Designing a nanobody against a Clostridiales transcriptional repressor

Target, a transcriptional repressor from a Clostridiales bacterium (possibly one domain of it): MAKKLNNTENRKIILEIFQNSNKPLIVEEIVKIMFEKTGKKMILSTIYRNLKNMEDVGILKKTFNEDGSYMYILKGENSCKAEIECEKCHKTVEIQEDTLKEAEKTLEKLGFSLSENIHLKGECKNCKES

Starting nanobody, numbered sequentially along its chain: QVQLQESGGGLVQAGGSLRLSCAASERTLDDYIIGWFRQAPGREREFLAQIDFSDGLTYYAESVKDRTTISRDNAKNTVYLEMNNLNADDTGIYFCAARSVYNGSGVKGYDYWGQGTQVTVSS

This is the structural model for those sequences.
Amino acid sequence: MAKKLNNTENRKIILEIFQNSNKPLIVEEIVKIMFEKTGKKMILSTIYRNLKNMEDVGILKKTFNEDGSYMYILKGENSCKAEIECEKCHKTVEIQEDTLKEAEKTLEKLGFSLSENIHLKGECKNCKES
Amino acid sequence: QVQLQESGGGLVQAGGSLRLSCAASERTLDDYIIGWFRQAPGREREFLAQIDFSDGLTYYAESVKDRTTISRDNAKNTVYLEMNNLNADDTGIYFCAARSVYNGSGVKGYDYWGQGTQVTVSS
């Protein structure tokens, strides 16, 4: 017999669904998997709110599906990881995710999305001064 | 309620470009996806592009993807559509529309529509 789940329990089950998935999921797939696991029918607006909250806190990443609806995938700890390497001394420094945010906006206007792992090259200050 | 106003339409030479604006009043677009559509005489309304206003995520119809750009300016509460290499088939009324980020119906879920702006491409 299906029982109503609270929001915390819903989030745990949604997270488990994504942890077991190798691909982005649309909302309809998430609803189907939740019903198969729990016997509980979820209201779509409740699922969207949970997905939005999980995306806001950085657990999920969203993109658009072929029909213009959202798809979601589990955001890896390093999904937007970027680093810069000095071409002369080869020192490598990790770039914080938010540092590239404005550049991402500009590149999307040009029709490009940044990849998951970004490797930049340049010359560090010590090499320039020497 | 979201009130949308399109501008930038008019007569354009074939091979030229258009730049349309869609400005919202009365409320910010932060929780909305903004789309552009067009309708040629005697044809059904055609989806062109959409943008999530808060983070800039975009989606384009395949038929116009290579010559179309949608963008936004958060400070001006405005979305832009640019389209290059225009031809006579691009003639029509261009509409901007808004839907809530909580509406999962995709390009069929747009609830709020502007009045439209005419674009005419001379041959």

Structures and outcomes alike come from a prediction model, and nothing here is measured in an assay.

What does D52E, in the binder's CDR2, do to the starting template?

Result: Predicted binding is about the same, and the template stays. Like Asp52, Glu52 forms a salt bridge with target Lys62 and a hydrogen bond with target Tyr70. The site appears to tolerate an extra methylene when the carboxylate is kept.

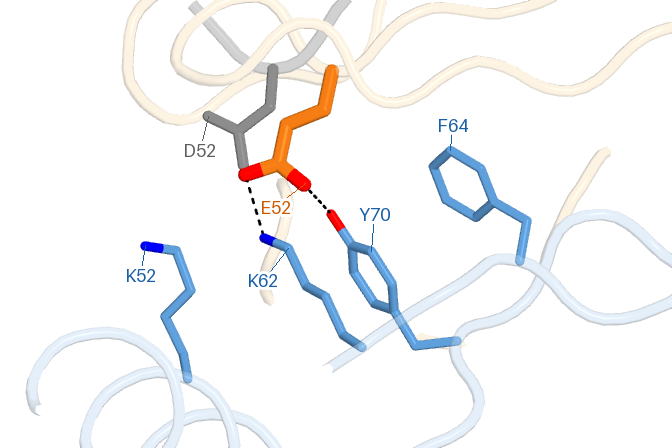
D52E beside target Lys52, Lys62, Phe64 and Tyr70, with the old side chain gray, the new one orange and target residues blue. Only one of the repeated predictions is pictured each time, with dashes for its possible hydrogen bonds; the description keeps to bonds found in a majority of the models.

How does a variant with I34V in CDR1 and Y59Q in CDR2 fare?

Result: It is predicted to bind more tightly and becomes the template. Binder Tyr59 lies against target Phe64, Glu66 and Gly68 and hydrogen-bonds to the Glu66 backbone. The slimmer Gln59 keeps Phe64 and bonds to the Asn65 backbone instead, while binder Val107 gains packing against target Asp67. Position 34 has no lasting contact either way, so Gln59 is the likelier cause, though its effect is not isolated.

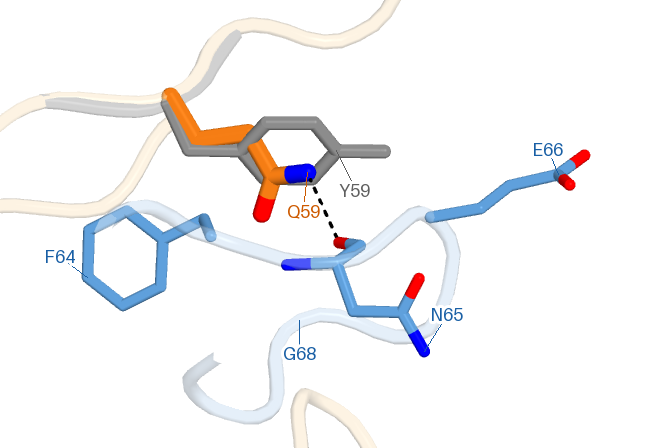
Y59Q with target Phe64, Asn65, Glu66 and Gly68, the old binder overlaid on the new pose.

What follows from Q50F in CDR2?

Result: This is a large predicted loss, and the replacement is dropped. Binder Gln50 rests on target Phe64 and hydrogen-bonds to the backbone of Gly68. A phenyl ring is bulkier and cannot make that bond, which may explain the loss, but the model cannot place the variant reliably.

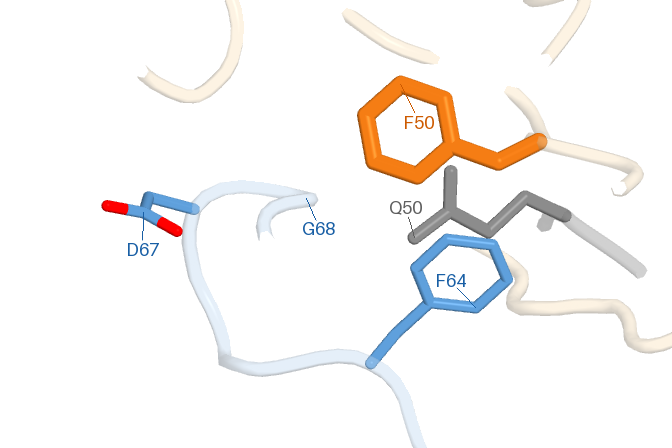
Q50F with target Phe64, Asp67 and Gly68.

What happens when I33L in CDR1 is paired with D55N in CDR2?

Result: The variant is predicted to bind more weakly and is set aside. Leu33 covers target Phe64 and Tyr70, as Ile33 does. Binder Asp55 forms a salt bridge with target Lys62 while lying near the like-charged target Glu55, and Asn55 only grazes both. Losing the bridge may cost more than relieving the repulsion gains, although leucine's different branching could also matter.

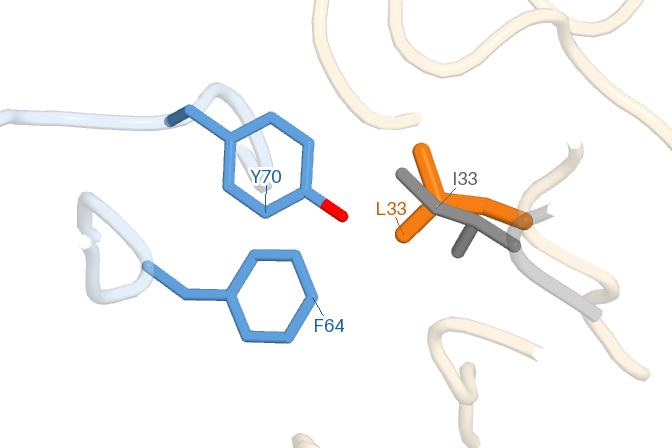
I33L with target Phe64 and Tyr70.

How do the CDR3 replacements S100W, S105D and D111E act together?

Result: The calculation favors them, and all three enter the template. Positions 100 and 111 have no persistent target contact before or after. Asp105 gains only a glancing contact with target Asp67, and binder Val107 stops packing against that residue. The contacts do not explain this gain.

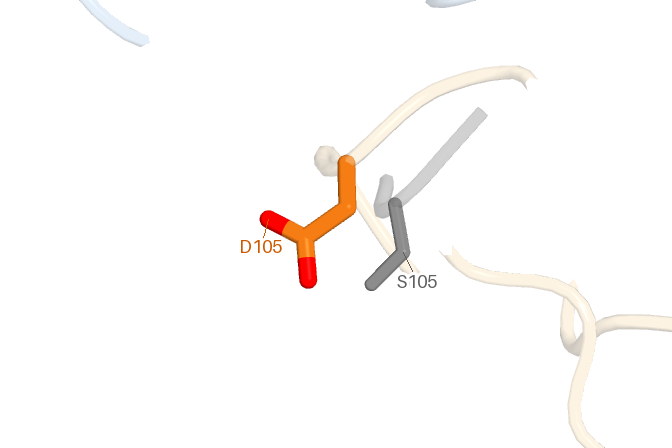
S105D, with no target residue near enough to draw.

What is the effect of D52E and D55N together with G106N in CDR3?

Result: By the model, this variant is much less likely to bind, so the template stands. Glu52 keeps both polar contacts and adds packing on target Tyr70, but Asn55 gives up its salt bridge to target Lys62. Gly106 skims the target from Asp67 to Ser69, while Asn106 skims only Gly68 and Ser69.

Elsewhere, binder Tyr102 gains contact with target Lys52, binder Leu57 leaves Lys62, and binder Val107 loses its backbone hydrogen bond to target Asp67. A side chain at 106 may disturb the loop, compounding the lost bridge.

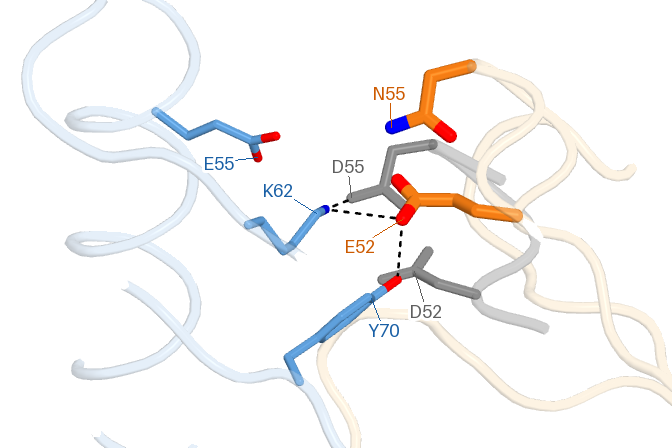
D52E and D55N with target Glu55, Lys62 and Tyr70.

What comes of combining D55G with Y102K in CDR3?

Result: The pair is disfavored by the calculation and is not kept. Gly55 trades the salt bridge with target Lys62 for a hydrogen bond from its own backbone to target Lys81. Lys102 lies against target Tyr48, as Tyr102 does in this template. The missing bridge, the added positive charge or both could be responsible.

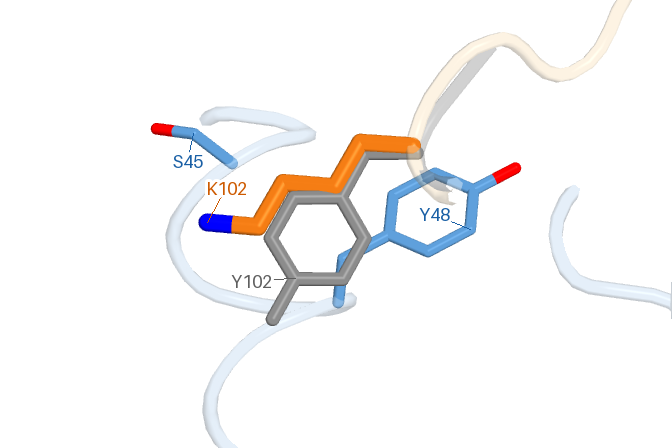
Y102K with target Ser45 and Tyr48, the old binder overlaid on the new pose.

How does the template respond to S54I, L57E and Q59Y in CDR2?

Result: Predicted binding falls sharply, and none is retained. In the template, Ser54 has no regular target contact, Leu57 lies along target strand residues Lys62, Thr63 and Phe64, and Gln59 bonds to the target's Asn65 backbone. The variant has no trustworthy pose to compare. Putting a charge in leucine's packed position is one plausible cost, and undoing Gln59 is another.

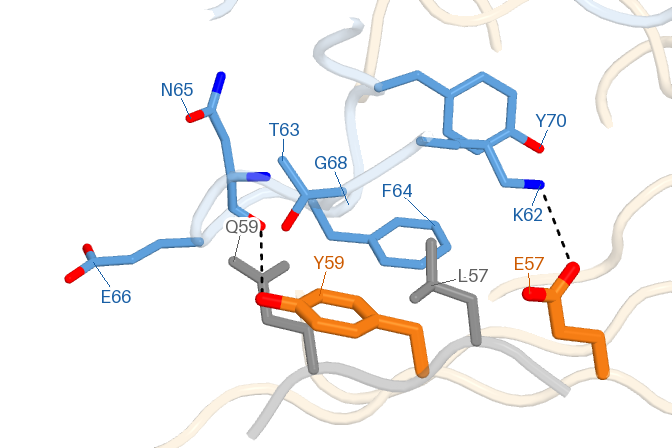
Q59Y and L57E with target Lys62 through Glu66, Gly68 and Tyr70.

What does L57F do alone?

Result: The variant is predicted to bind far more weakly, so Leu57 stays. The nanobody adopts a different pose, with Phe57 against target Leu44, Ser45 and Tyr48 instead of the strand from Lys62 to Phe64. Hydrophobicity alone seems insufficient here, and the original site probably needs leucine's size and shape.

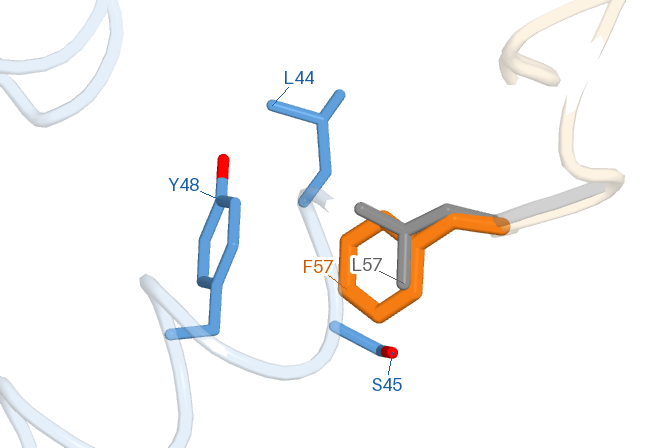
L57F with target Leu44, Ser45 and Tyr48, the old binder overlaid on the new pose.

How does I33T with Q59Y compare with the template?

Result: The calculation strongly disfavors the pair, and it is discarded. Thr33 still meets target Phe64 but exchanges isoleucine's packing on Tyr70 for a hydrogen bond. Tyr59 regains target Glu66 and Gly68, with the backbone hydrogen bond moving from Asn65 to Glu66. Reduced nonpolar cover of Tyr70 may hurt, as may the return to tyrosine despite its broader contact.

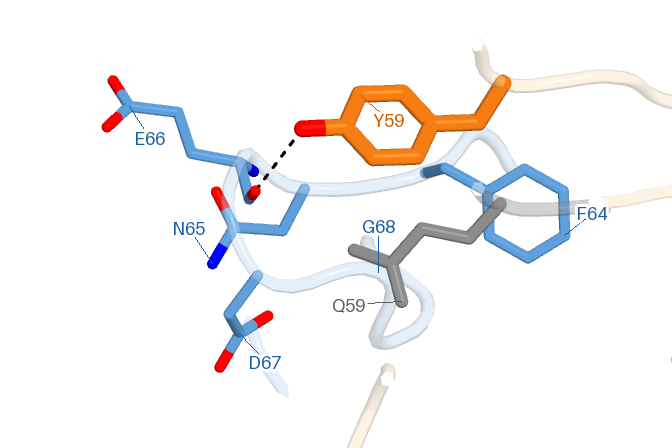
Q59Y with target Phe64 through Gly68.

What if Q59Y is paired with Y102G?

Result: A large predicted loss leaves the template unchanged. Tyr59 again bonds to the backbone of target Glu66 rather than Asn65. Gly102, lacking a side chain, hardly reaches target Tyr48, although binder Trp100 now rests on target Ser45. Tyr59 recurs in weaker predictions, but always with other replacements, and here the lost packing at 102 could matter as much.

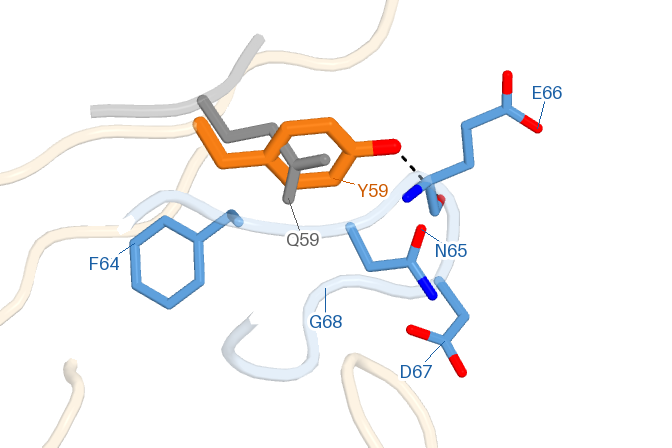
Q59Y beside target Phe64, Asn65, Glu66, Asp67 and Gly68.

What do I33Q in CDR1 and D105Y and V107I in CDR3 produce?

Result: The model makes binding much less likely, and the template is kept. There, Ile33 sits on target Phe64 and Tyr70, Asp105 brushes target Asp67, and Val107 pairs with Asp67 backbone to backbone. The variant's placement is too uncertain to read. A polar amide may suit the two aromatic rings poorly, or the larger CDR3 side chains may crowd the target loop.

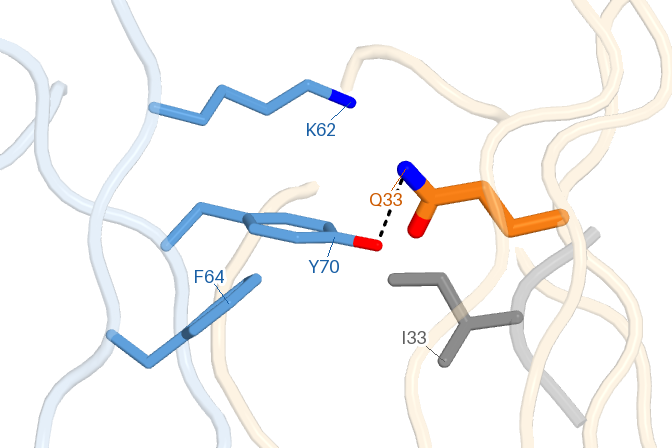
I33Q with target Lys62, Phe64 and Tyr70.

Where do L57P, Y102H and D105I lead?

Result: They bring a steep predicted loss and are not carried forward. Pro57 contacts target Tyr70 in place of leucine's stretch from Lys62 to Phe64, and binder Asp52 also packs against Tyr70. His102 keeps target Tyr48 and adds Tyr72, while Ile105 stays as marginal to target Asp67 as Asp105 is. Proline is a reasonable suspect, since it loses that stretch and constrains the binder's backbone.

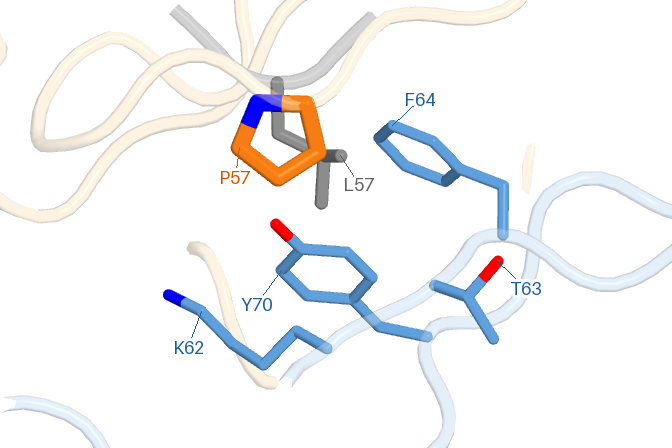
L57P with target Lys62, Thr63, Phe64 and Tyr70.

What is the combined effect of I33V, L57M and Q59N?

Result: Binding is predicted to be much weaker, so the template holds. Val33 retains target Phe64 but loses Tyr70. Asn59 also retains Phe64 but lacks the hydrogen bond to the target's Asn65 backbone. Met57 keeps leucine's partners and adds Tyr70. Shortening positions 33 and 59 by one carbon each may remove needed reach, though methionine's flexibility could contribute.

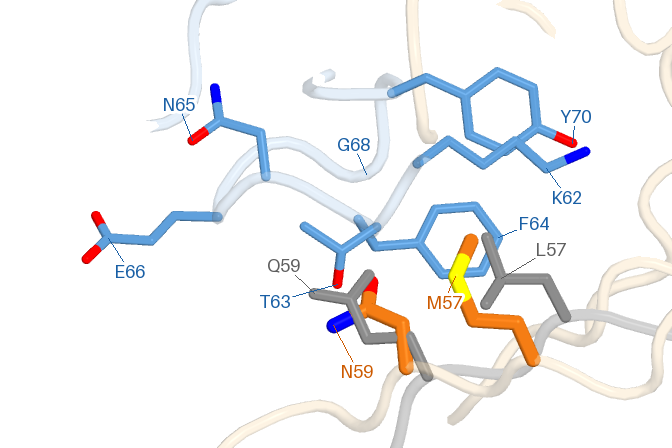
L57M and Q59N with target Lys62 through Glu66, Gly68 and Tyr70.

What does Y102E do alone?

Result: It gives a predicted gain and joins the template. Glu102 keeps tyrosine's contact with target Tyr48 and adds Ser45, both in a helical region. Its methylenes can plausibly lie against the ring while its carboxylate suits the polar surroundings. No salt bridge appears, so the role of the charge is uncertain.

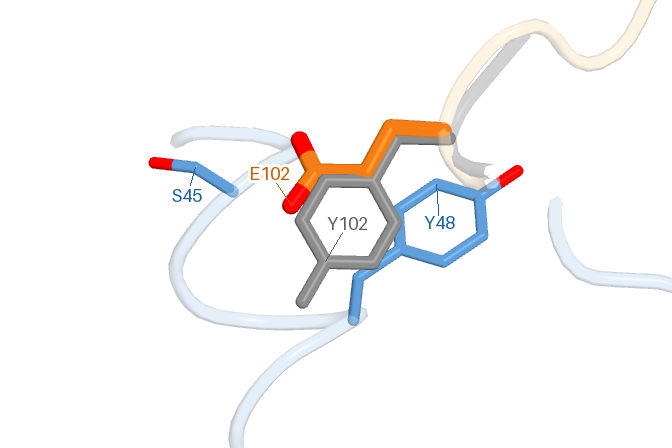
Y102E with target Ser45 and Tyr48, the old binder overlaid on the new pose.

The best design overall carries I34V, Y59Q, S100W, Y102E, S105D and D111E. It is predicted to bind far more tightly than the starting nanobody, with a confidently modelled interface.

Final sequence: QVQLQESGGGLVQAGGSLRLSCAASERTLDDYIVGWFRQAPGREREFLAQIDFSDGLTQYAESVKDRTTISRDNAKNTVYLEMNNLNADDTGIYFCAARWVENGDGVKGYEYWGQGTQVTVSS

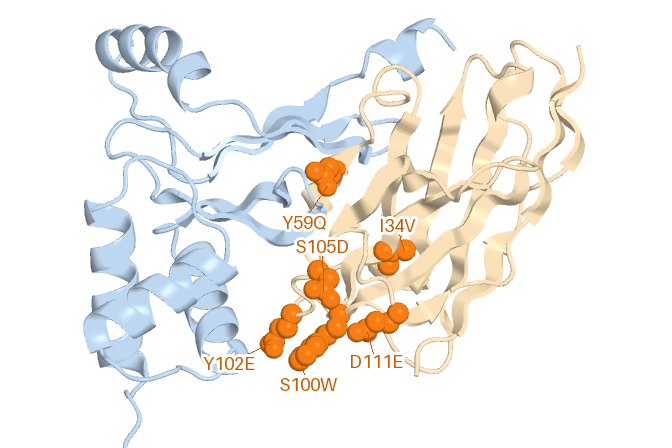
The final complex, with the target pale blue, the binder pale orange and side chains that differ from the start as orange spheres.

The predictions favor a binder that fits closely around target Phe64 and Tyr70. Binder Ile33 covers both rings, Leu57 follows the strand from Lys62 to Phe64, and Val101 meets Tyr70. Binder Gln50 and Gln59 each combine packing on Phe64 with a hydrogen bond to the target backbone, at Gly68 and Asn65 respectively. Carboxylates at binder positions 52 and 55 pair with target Lys62, and either Asp or Glu serves at 52. In CDR3, Arg99 and the Val107 backbone bond to the target backbone at Gly68 and Asp67, and glutamate is favored over tyrosine at 102, facing target Ser45 and Tyr48.

The calculation most clearly disfavors phenylalanine at binder position 50 or 57. With less certainty, because these replacements come in combinations, it also argues against shorter or polar side chains at 33, removing the charge at 55, glutamate, proline or methionine at 57, tyrosine or asparagine at 59, and glycine or lysine at 102.